# A helical minibinder against the sheet of spermidine synthase

A glycine lies exposed in a β-strand of the target, spermidine synthase. Having no side chain, it leaves an opening among its neighbours, and in the starting design a phenylalanine of the binder lies over it. The binder has 64 residues and sets two helices against the sheet.

Target sequence: MKAEIFESKFWISETNAAVLKSETEILLLKSGFQIVGFTEHYFQPQGFTCVWLLAESHCAIHTFPEKNKSYILLNSCNSEYNKLFQNYFQHSFICL

Starting binder: SLSKEERKILIKKLKIAFEEIKEDFKKYIKEIESVDEDDDDKKIELALERFEKSLSKIRKVFQQ

Structure prediction before any mutation:
């Protein structure tokens, strides 16, 4: 029997990379996740992608300023932390 | 709960897996950079799907 995977997926209206990085990291930690790695890339002329590696999970952000939206994905084996993140995230950002 | 030594071993395994994911991240970046303004969102969605599949490699670290 495979381990159950729980996903939180959002299209949101925020596209500012600095805001998304700082707020999402805060919400990941507040939800109980442990951050063990981070990588990022800024596209030219615009756009941003980053990934947090979490213990048994990951979270990624992809911004598309030219389309006025961003995509966030949290993929986790911990359903409780995922539900907390989902609730926190939906209260922090306008979800489309 | 994990001992201090067990946590160190787990963190090392996760960092090795993350270095492999960084190579797949570079591939994703090239795919996104190749998308024209005229391309529909499907090319972006496929690139995201491929990248998300590569991130699942993290789970294999915990299965060993």
């Amino acid at each position: 029997m495979k381990a159950e995977i729980f996903e939180s997926k959002f299209w949101i209206s925020e596209t500012n990379a600095a805001v998304l990085k700082s707020e999402t990291e805060i919400l990941l930690l507040k939800s109980g996740f442990q951050i063990v790695g981070f990588t990022e890339h800024y596209f030219q002329p615009q756009g941003f992608t980053c990934v947090w590696l979490l213990a048994e999970s990951h979270c990624a952000i992809h911004t598309f300023p030219e389309k006025n939206k961003s995509y966030i994905l949290l993929n986790s084996c911990n359903s409780e932390y995922n539900k907390l993140f989902q609730n926190y995230f939906q209260h922090s950002f306008i979800c489309l | 709960s994990l001992s201090k030594e067990e946590r160190k071993i787990l963190i090392k395994k996760l960092k090795i897996a993350f270095e492999e994911i960084k190579e797949d991240f570079k591939k994703y970046i090239k795919e996104i950079e190749s998308v024209d303004e005229d391309d529909d969102d499907k090319k972006i969605e496929l690139a995201l799907e491929r990248f998300e599949k590569s991130l699942s490699k993290i789970r294999k670290v915990f299965q060993q």

All structures and changes in binding described here come from computation, not experiment. Each mutant is made from the best design so far and compared with it.

## 1. Ile29Leu

Predicted affinity decreases with Ile29Leu. In the binder's first helix, Ile29 rests against target His41 and Phe43. Leucine has the same size but branches farther from the backbone, so it may fit those rings less well. The model cannot place this mutant reliably, which leaves that idea untested. Isoleucine stays.

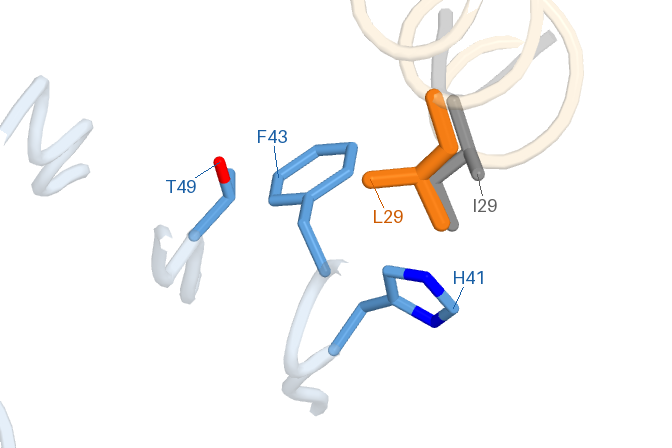
Ile29Leu, with the old side chain in gray, the new one in orange, and target His41, Phe43 and Thr49 in blue. Dashes in these pictures mark polar contacts in a single prediction; the discussion ignores those that don't recur across predictions.

## 2. Lys27Gln/Arg59Ser

Lys27Gln/Arg59Ser brings a predicted gain, and both substitutions are carried forward. Binder position 27 has no consistent contact as either residue. In the second helix, Arg59 touches target Ile5 and hydrogen-bonds to target Asn75; serine keeps only the Ile5 contact.

Elsewhere, binder Leu48 and Phe62 reach target Trp11 and Cys77, respectively, while binder Leu14 leaves target Val36 and binder Glu52 loses its hydrogen bond to target His58. A smaller residue at 59 may let the helix settle differently, although this pair alone cannot assign the credit.

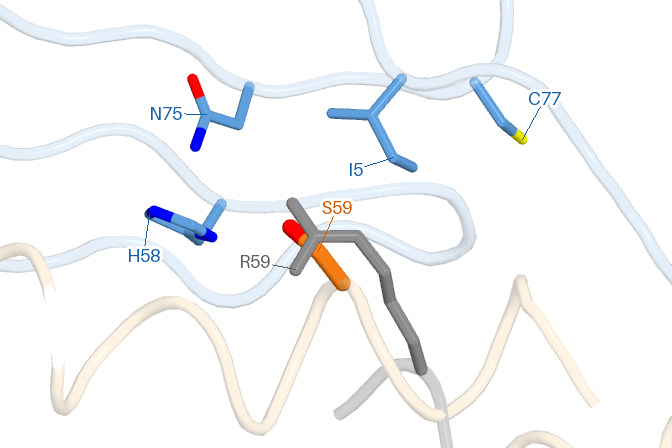
Arg59Ser beside target Ile5, His58, Asn75 and Cys77.

## 3. Asp40Ser/Ser54Ala

The Asp40Ser/Ser54Ala mutant is less likely to bind, by the model, and is set aside. Binder Asp40 is in a loop and Ser54 is in the second helix, and neither holds onto the target. With no dependable structure for the mutant complex, the contacts offer no explanation, and either substitution could be responsible.

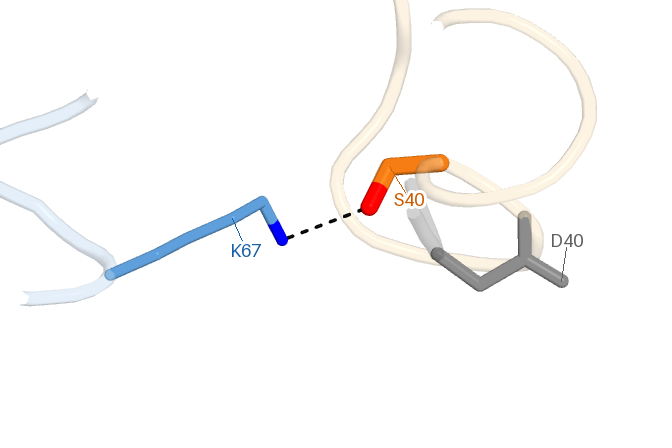
Asp40Ser near target Lys67.

## 4. Ser59Val/Gln63Ile

Ser59Val/Gln63Ile gives a predicted loss. Both original residues, near the binder's C-terminus, lean on target Ile5. Valine instead meets target Ser57 and His58, and isoleucine meets target Cys77. Binder Glu33 gains a hydrogen bond to target His41, while binder Leu48 parts from target Trp11. Leaving Ile5 may cost more than the new packing returns, but the two effects cannot be separated. Neither substitution is kept.

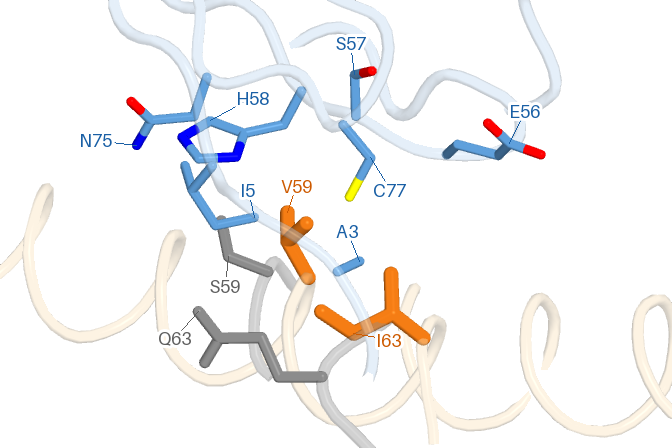
Ser59Val/Gln63Ile among target residues including Ile5, Ser57, His58 and Cys77.

## 5. Ser56Asn

Ser56Asn is predicted to be tolerated, with affinity essentially unchanged. This serine in the binder's second helix has no lasting partner, and the longer asparagine only grazes target Asn75. So marginal a contact probably adds little, and the design retains serine.

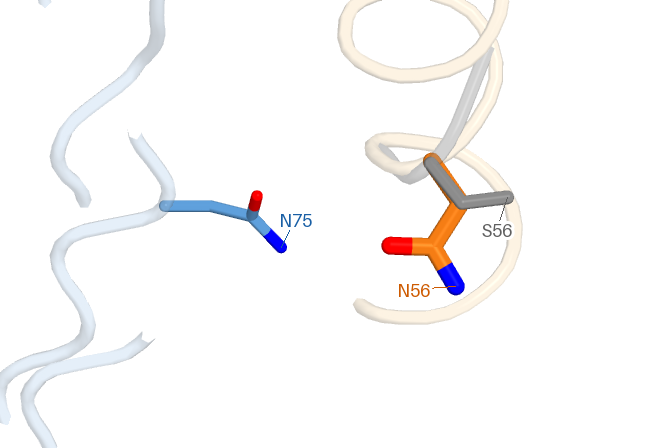
Ser56Asn next to target Asn75.

## 6. Ser59Arg

Predicted affinity falls when Ser59Arg restores the starting residue. Arginine still touches target Ile5 and even forms a salt bridge with target Glu7. An exposed ion pair may not repay the cost of accommodating a long, flexible side chain. Because binder Gln27 is unchanged, this comparison isolates position 59 and supports serine as a contributor to the predicted gain in mutant 2. Serine remains.

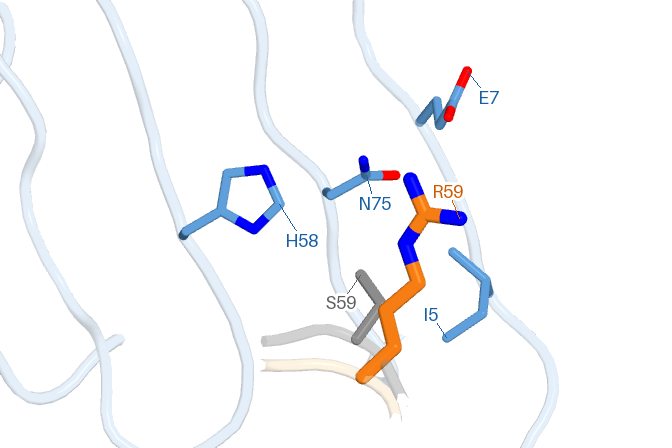
Ser59Arg with target Ile5, Glu7, His58 and Asn75.

## 7. Glu49Lys

Predicted affinity rises sharply with Glu49Lys, making this the best design so far. Position 49, in the binder's second helix, makes no persistent contact with the target before or after.

The differences appear elsewhere. Binder Arg7 hydrogen-bonds to target Gln34, binder Ile11 settles against target Val36, and binder Glu33 hydrogen-bonds to target His41. Packing is lost between binder Asp41 and target Lys67, and between binder Leu48 and target Trp11. Reversing the charge might alter long-range electrostatics or the way the helices sit together, but no direct contact accounts for the result.

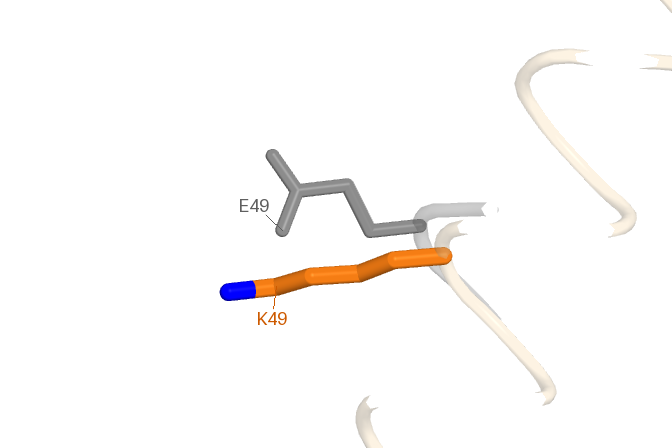
Glu49Lys, with no target residue near enough to be drawn.

## 8. Phe18His

Phe18His is predicted to be severely damaging and is dropped. Binder Phe18 is the first-helix ring over the glycine, covering target Gly37, Phe38, Thr39, Val51 and Leu53. Histidine retains only Leu53, presumably being too small and polar for this largely hydrophobic patch.

Binder Arg7 also loses its hydrogen bond to target Gln34 and its salt bridge to target Glu56, and binder Ile11 leaves target Val36. New hydrogen bonds from the second helix to target His58 evidently do not compensate.

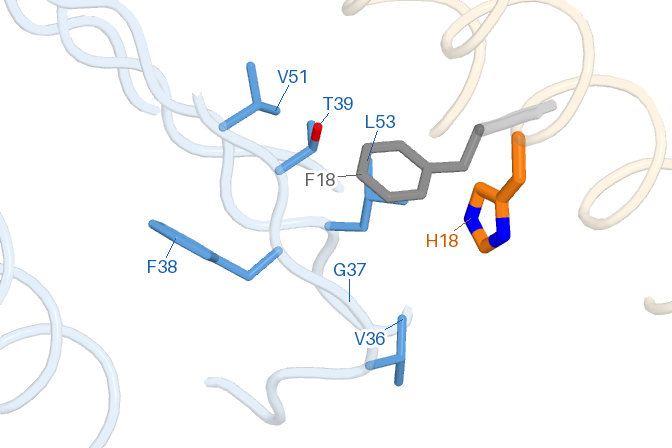
Phe18His over target Val36, Gly37, Phe38, Thr39, Val51 and Leu53.

## 9. Ser59Leu

A large predicted loss follows Ser59Leu. Leucine keeps the contact with target Ile5 and adds target His58, but binder Ile58 comes away from target Ser57. Binder Arg7 and Ile11 also lose target Gln34 and Ala55, respectively. Together with the arginine and valine mutants, the latter part of a pair, this suggests that extra bulk at 59 disturbs the surrounding fit. Serine is kept.

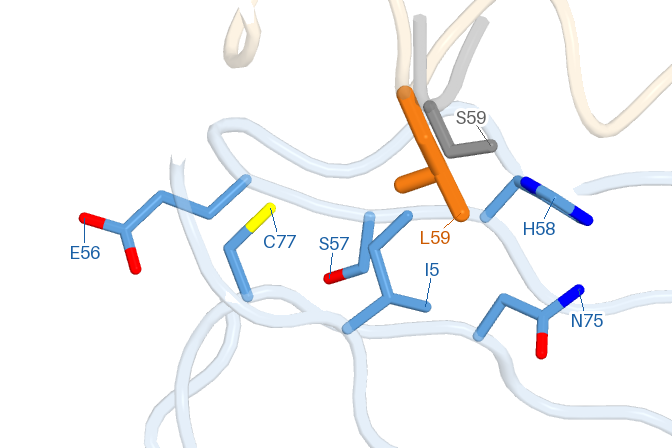
Ser59Leu and nearby target residues, including Ile5, Ser57 and His58.

## 10. Leu55Ser/Phe62Lys

With Leu55Ser/Phe62Lys, predicted affinity falls steeply. In the binder's second helix, Leu55 spans target Val51 and His58, whereas serine reaches only His58. Binder Phe62 nestles among target Ile5, Glu56, Ser57 and Cys77 and makes a main-chain hydrogen bond with target Ala3. Lysine trades all of this for hydrogen bonds to the backbone of target Leu54 and Ser57, and the binder shifts on the sheet.

Lost hydrophobic burial is the likely cause, though the share of each substitution is unknown. Both are discarded.

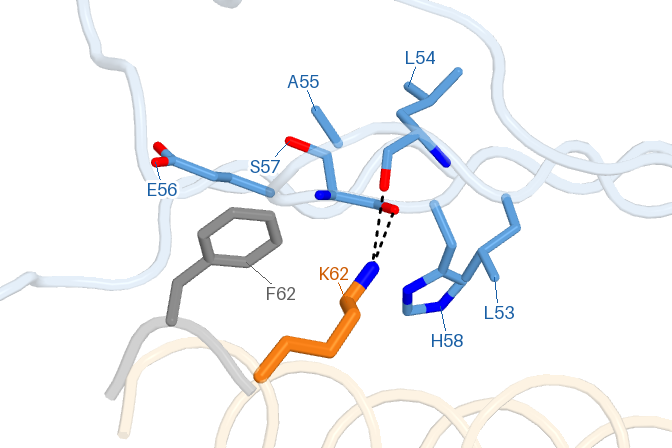
Phe62Lys beside target Leu53 through His58, with the old binder superimposed on the new pose.

## 11. Phe18Trp

By the model, Phe18Trp is far less likely to bind. Tryptophan touches the same five target residues as phenylalanine, yet binder Arg7 loses target Gln34 and Glu56, and binder Ile11 loses target Val36. The larger ring may prop the start of the first helix away from the sheet. Since histidine also fares badly, the patch seems to select for both size and hydrophobicity, and phenylalanine stays.

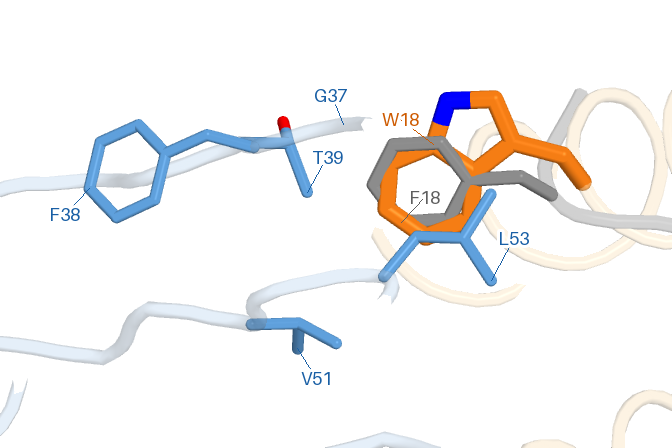
Phe18Trp over target Gly37, Phe38, Thr39, Val51 and Leu53.

## 12. Glu52His/Ile58Trp

Predicted affinity decreases greatly for Glu52His/Ile58Trp, and neither second-helix substitution is retained. Histidine preserves the glutamate's hydrogen bond to target His62 and adds packing there and against target Leu73. Binder Ile58 fits against target Leu53, Ser57 and His58. Tryptophan keeps Leu53, gives up His58, reaches target Val36 and hydrogen-bonds to the backbone of target Leu54 and Ser57.

Meanwhile binder Ile11 loses that same Val36, and binder Arg7 loses both its partners. The indole may be crowding the first helix, but histidine could also contribute.

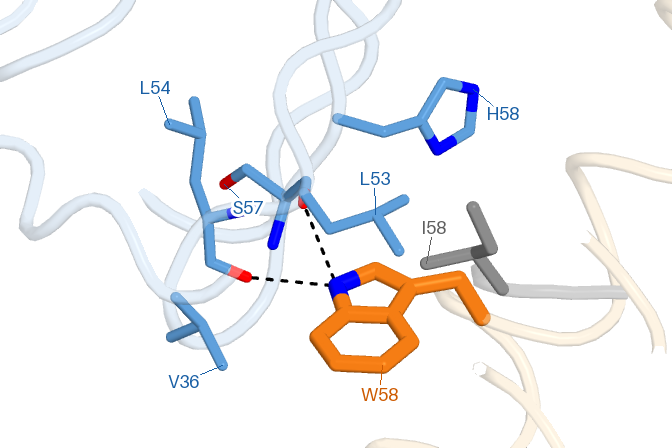
Ile58Trp with target Val36, Leu53, Leu54, Ser57 and His58.

## 13. Phe25Ile

Phe25Ile produces a large predicted loss. From the binder's first helix, Phe25 spreads across target Thr39, Glu40, His41 and Thr49. Isoleucine merely brushes target Thr39 and Val51, and binder Glu33 loses its hydrogen bond to target His41. Despite gains elsewhere, including a salt bridge from binder Asp41 to target Lys69, a short branched side chain appears unable to replace a broad ring on this surface. Phenylalanine is retained.

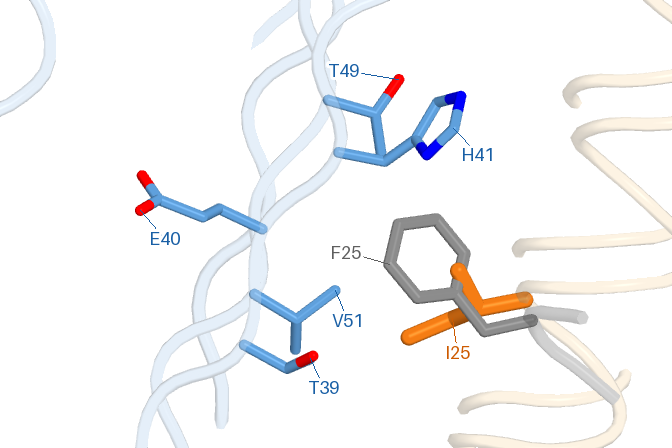
Phe25Ile facing target Thr39, Glu40, His41, Thr49 and Val51.

## 14. Leu55Met

Leu55Met is predicted to be strongly damaging, so leucine remains. Both side chains contact target Val51 and His58, and the local contacts therefore do not explain the difference. Farther away, binder Arg7 separates from target Gln34 and Glu56, and binder Ile11 from target Val36. Perhaps the longer, more flexible methionine seats the helices less precisely.

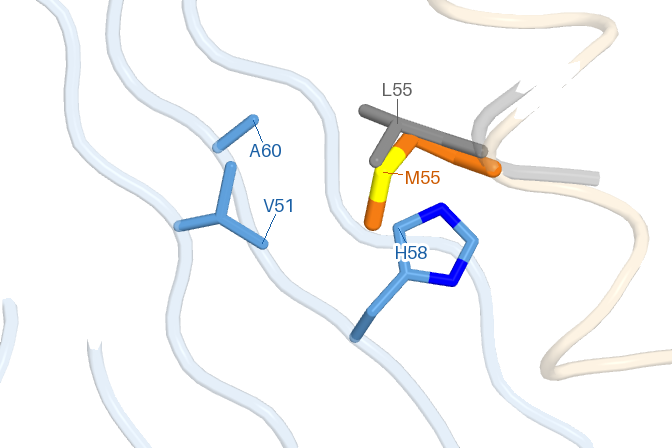
Leu55Met beside target Val51, His58 and Ala60.

## 15. Lys15Asn

Lys15Asn makes binding much less likely, by the model, and is not adopted. Binder Lys15, in the first helix, lies against target Val36, probably through its hydrocarbon stem. Asparagine is shorter and less favorable in a helix, so either packing or helix stability could suffer. No reliable placement of the mutant emerges to distinguish these possibilities.

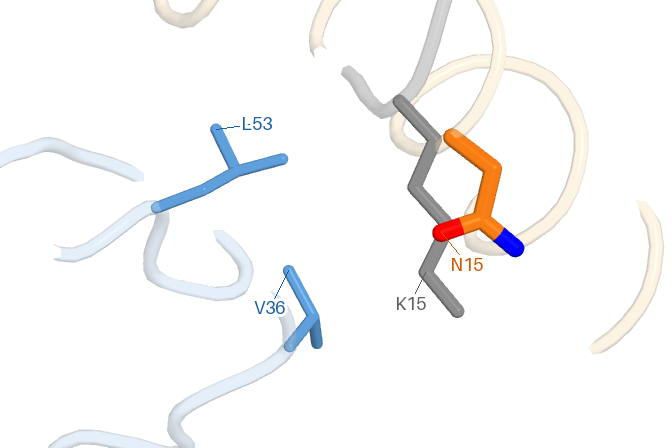
Lys15Asn near target Val36 and Leu53.

## 16. Ile11Glu/Lys22Arg

Predicted affinity falls a long way with Ile11Glu/Lys22Arg. In the binder's first helix, Ile11 covers target Val36 and Ala55, and glutamate engages neither. Lys22 only skims target Thr39, a contact that arginine lacks. Binder Arg7 also loses both partners, and binder Leu14 leaves target Leu53. Placing a charge by a hydrophobic patch is the more plausible cause, though it is not tested alone. Neither substitution is kept.

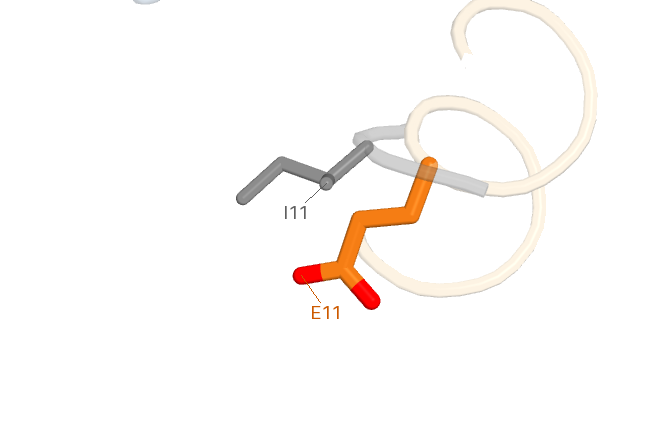
Ile11Glu, with the old binder superimposed on the new pose and no target residue near enough to be drawn.

## The best design

The best design overall is mutant 7, which carries Lys27Gln/Glu49Lys/Arg59Ser. Its predicted affinity is far above that of the starting binder, and its interface is modelled with confidence.

Final binder: SLSKEERKILIKKLKIAFEEIKEDFKQYIKEIESVDEDDDDKKIELALKRFEKSLSKISKVFQQ

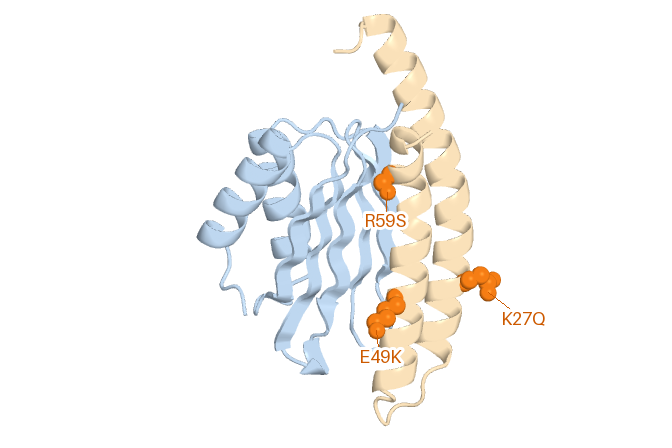
The final complex, with the target in pale blue, the binder in pale orange and the side chains that differ from the start as orange spheres.

## What this target wants from a binder

The predictions favor two helices with closely fitted hydrophobic faces. On the first, they favor Phe18 over target Gly37, Phe25 across target Thr39 to His41, and Ile29 against target His41 and Phe43. Near the binder's N-terminus, Ile11 and Lys15 cover target Val36, while Arg7 reaches target Gln34 and Glu56. The Arg7 and Ile11 contacts disappear in many of the large predicted losses, so they may signal a well-seated helix, although Arg7 itself is never substituted.

On the second helix, the predictions favor Leu55 against target Val51 and His58, a small serine at 59, and lysine over glutamate at 49, outside the contact surface. Hydrophobic Ile58 and aromatic Phe62 also appear to support the binder, though the evidence comes from paired substitutions.

The models argue against resizing the binder's central hydrophobic residues, making them polar, or adding bulk at 59. Even conservative swaps can lower predicted affinity, and an extra hydrogen bond or salt bridge is no assurance of a predicted gain.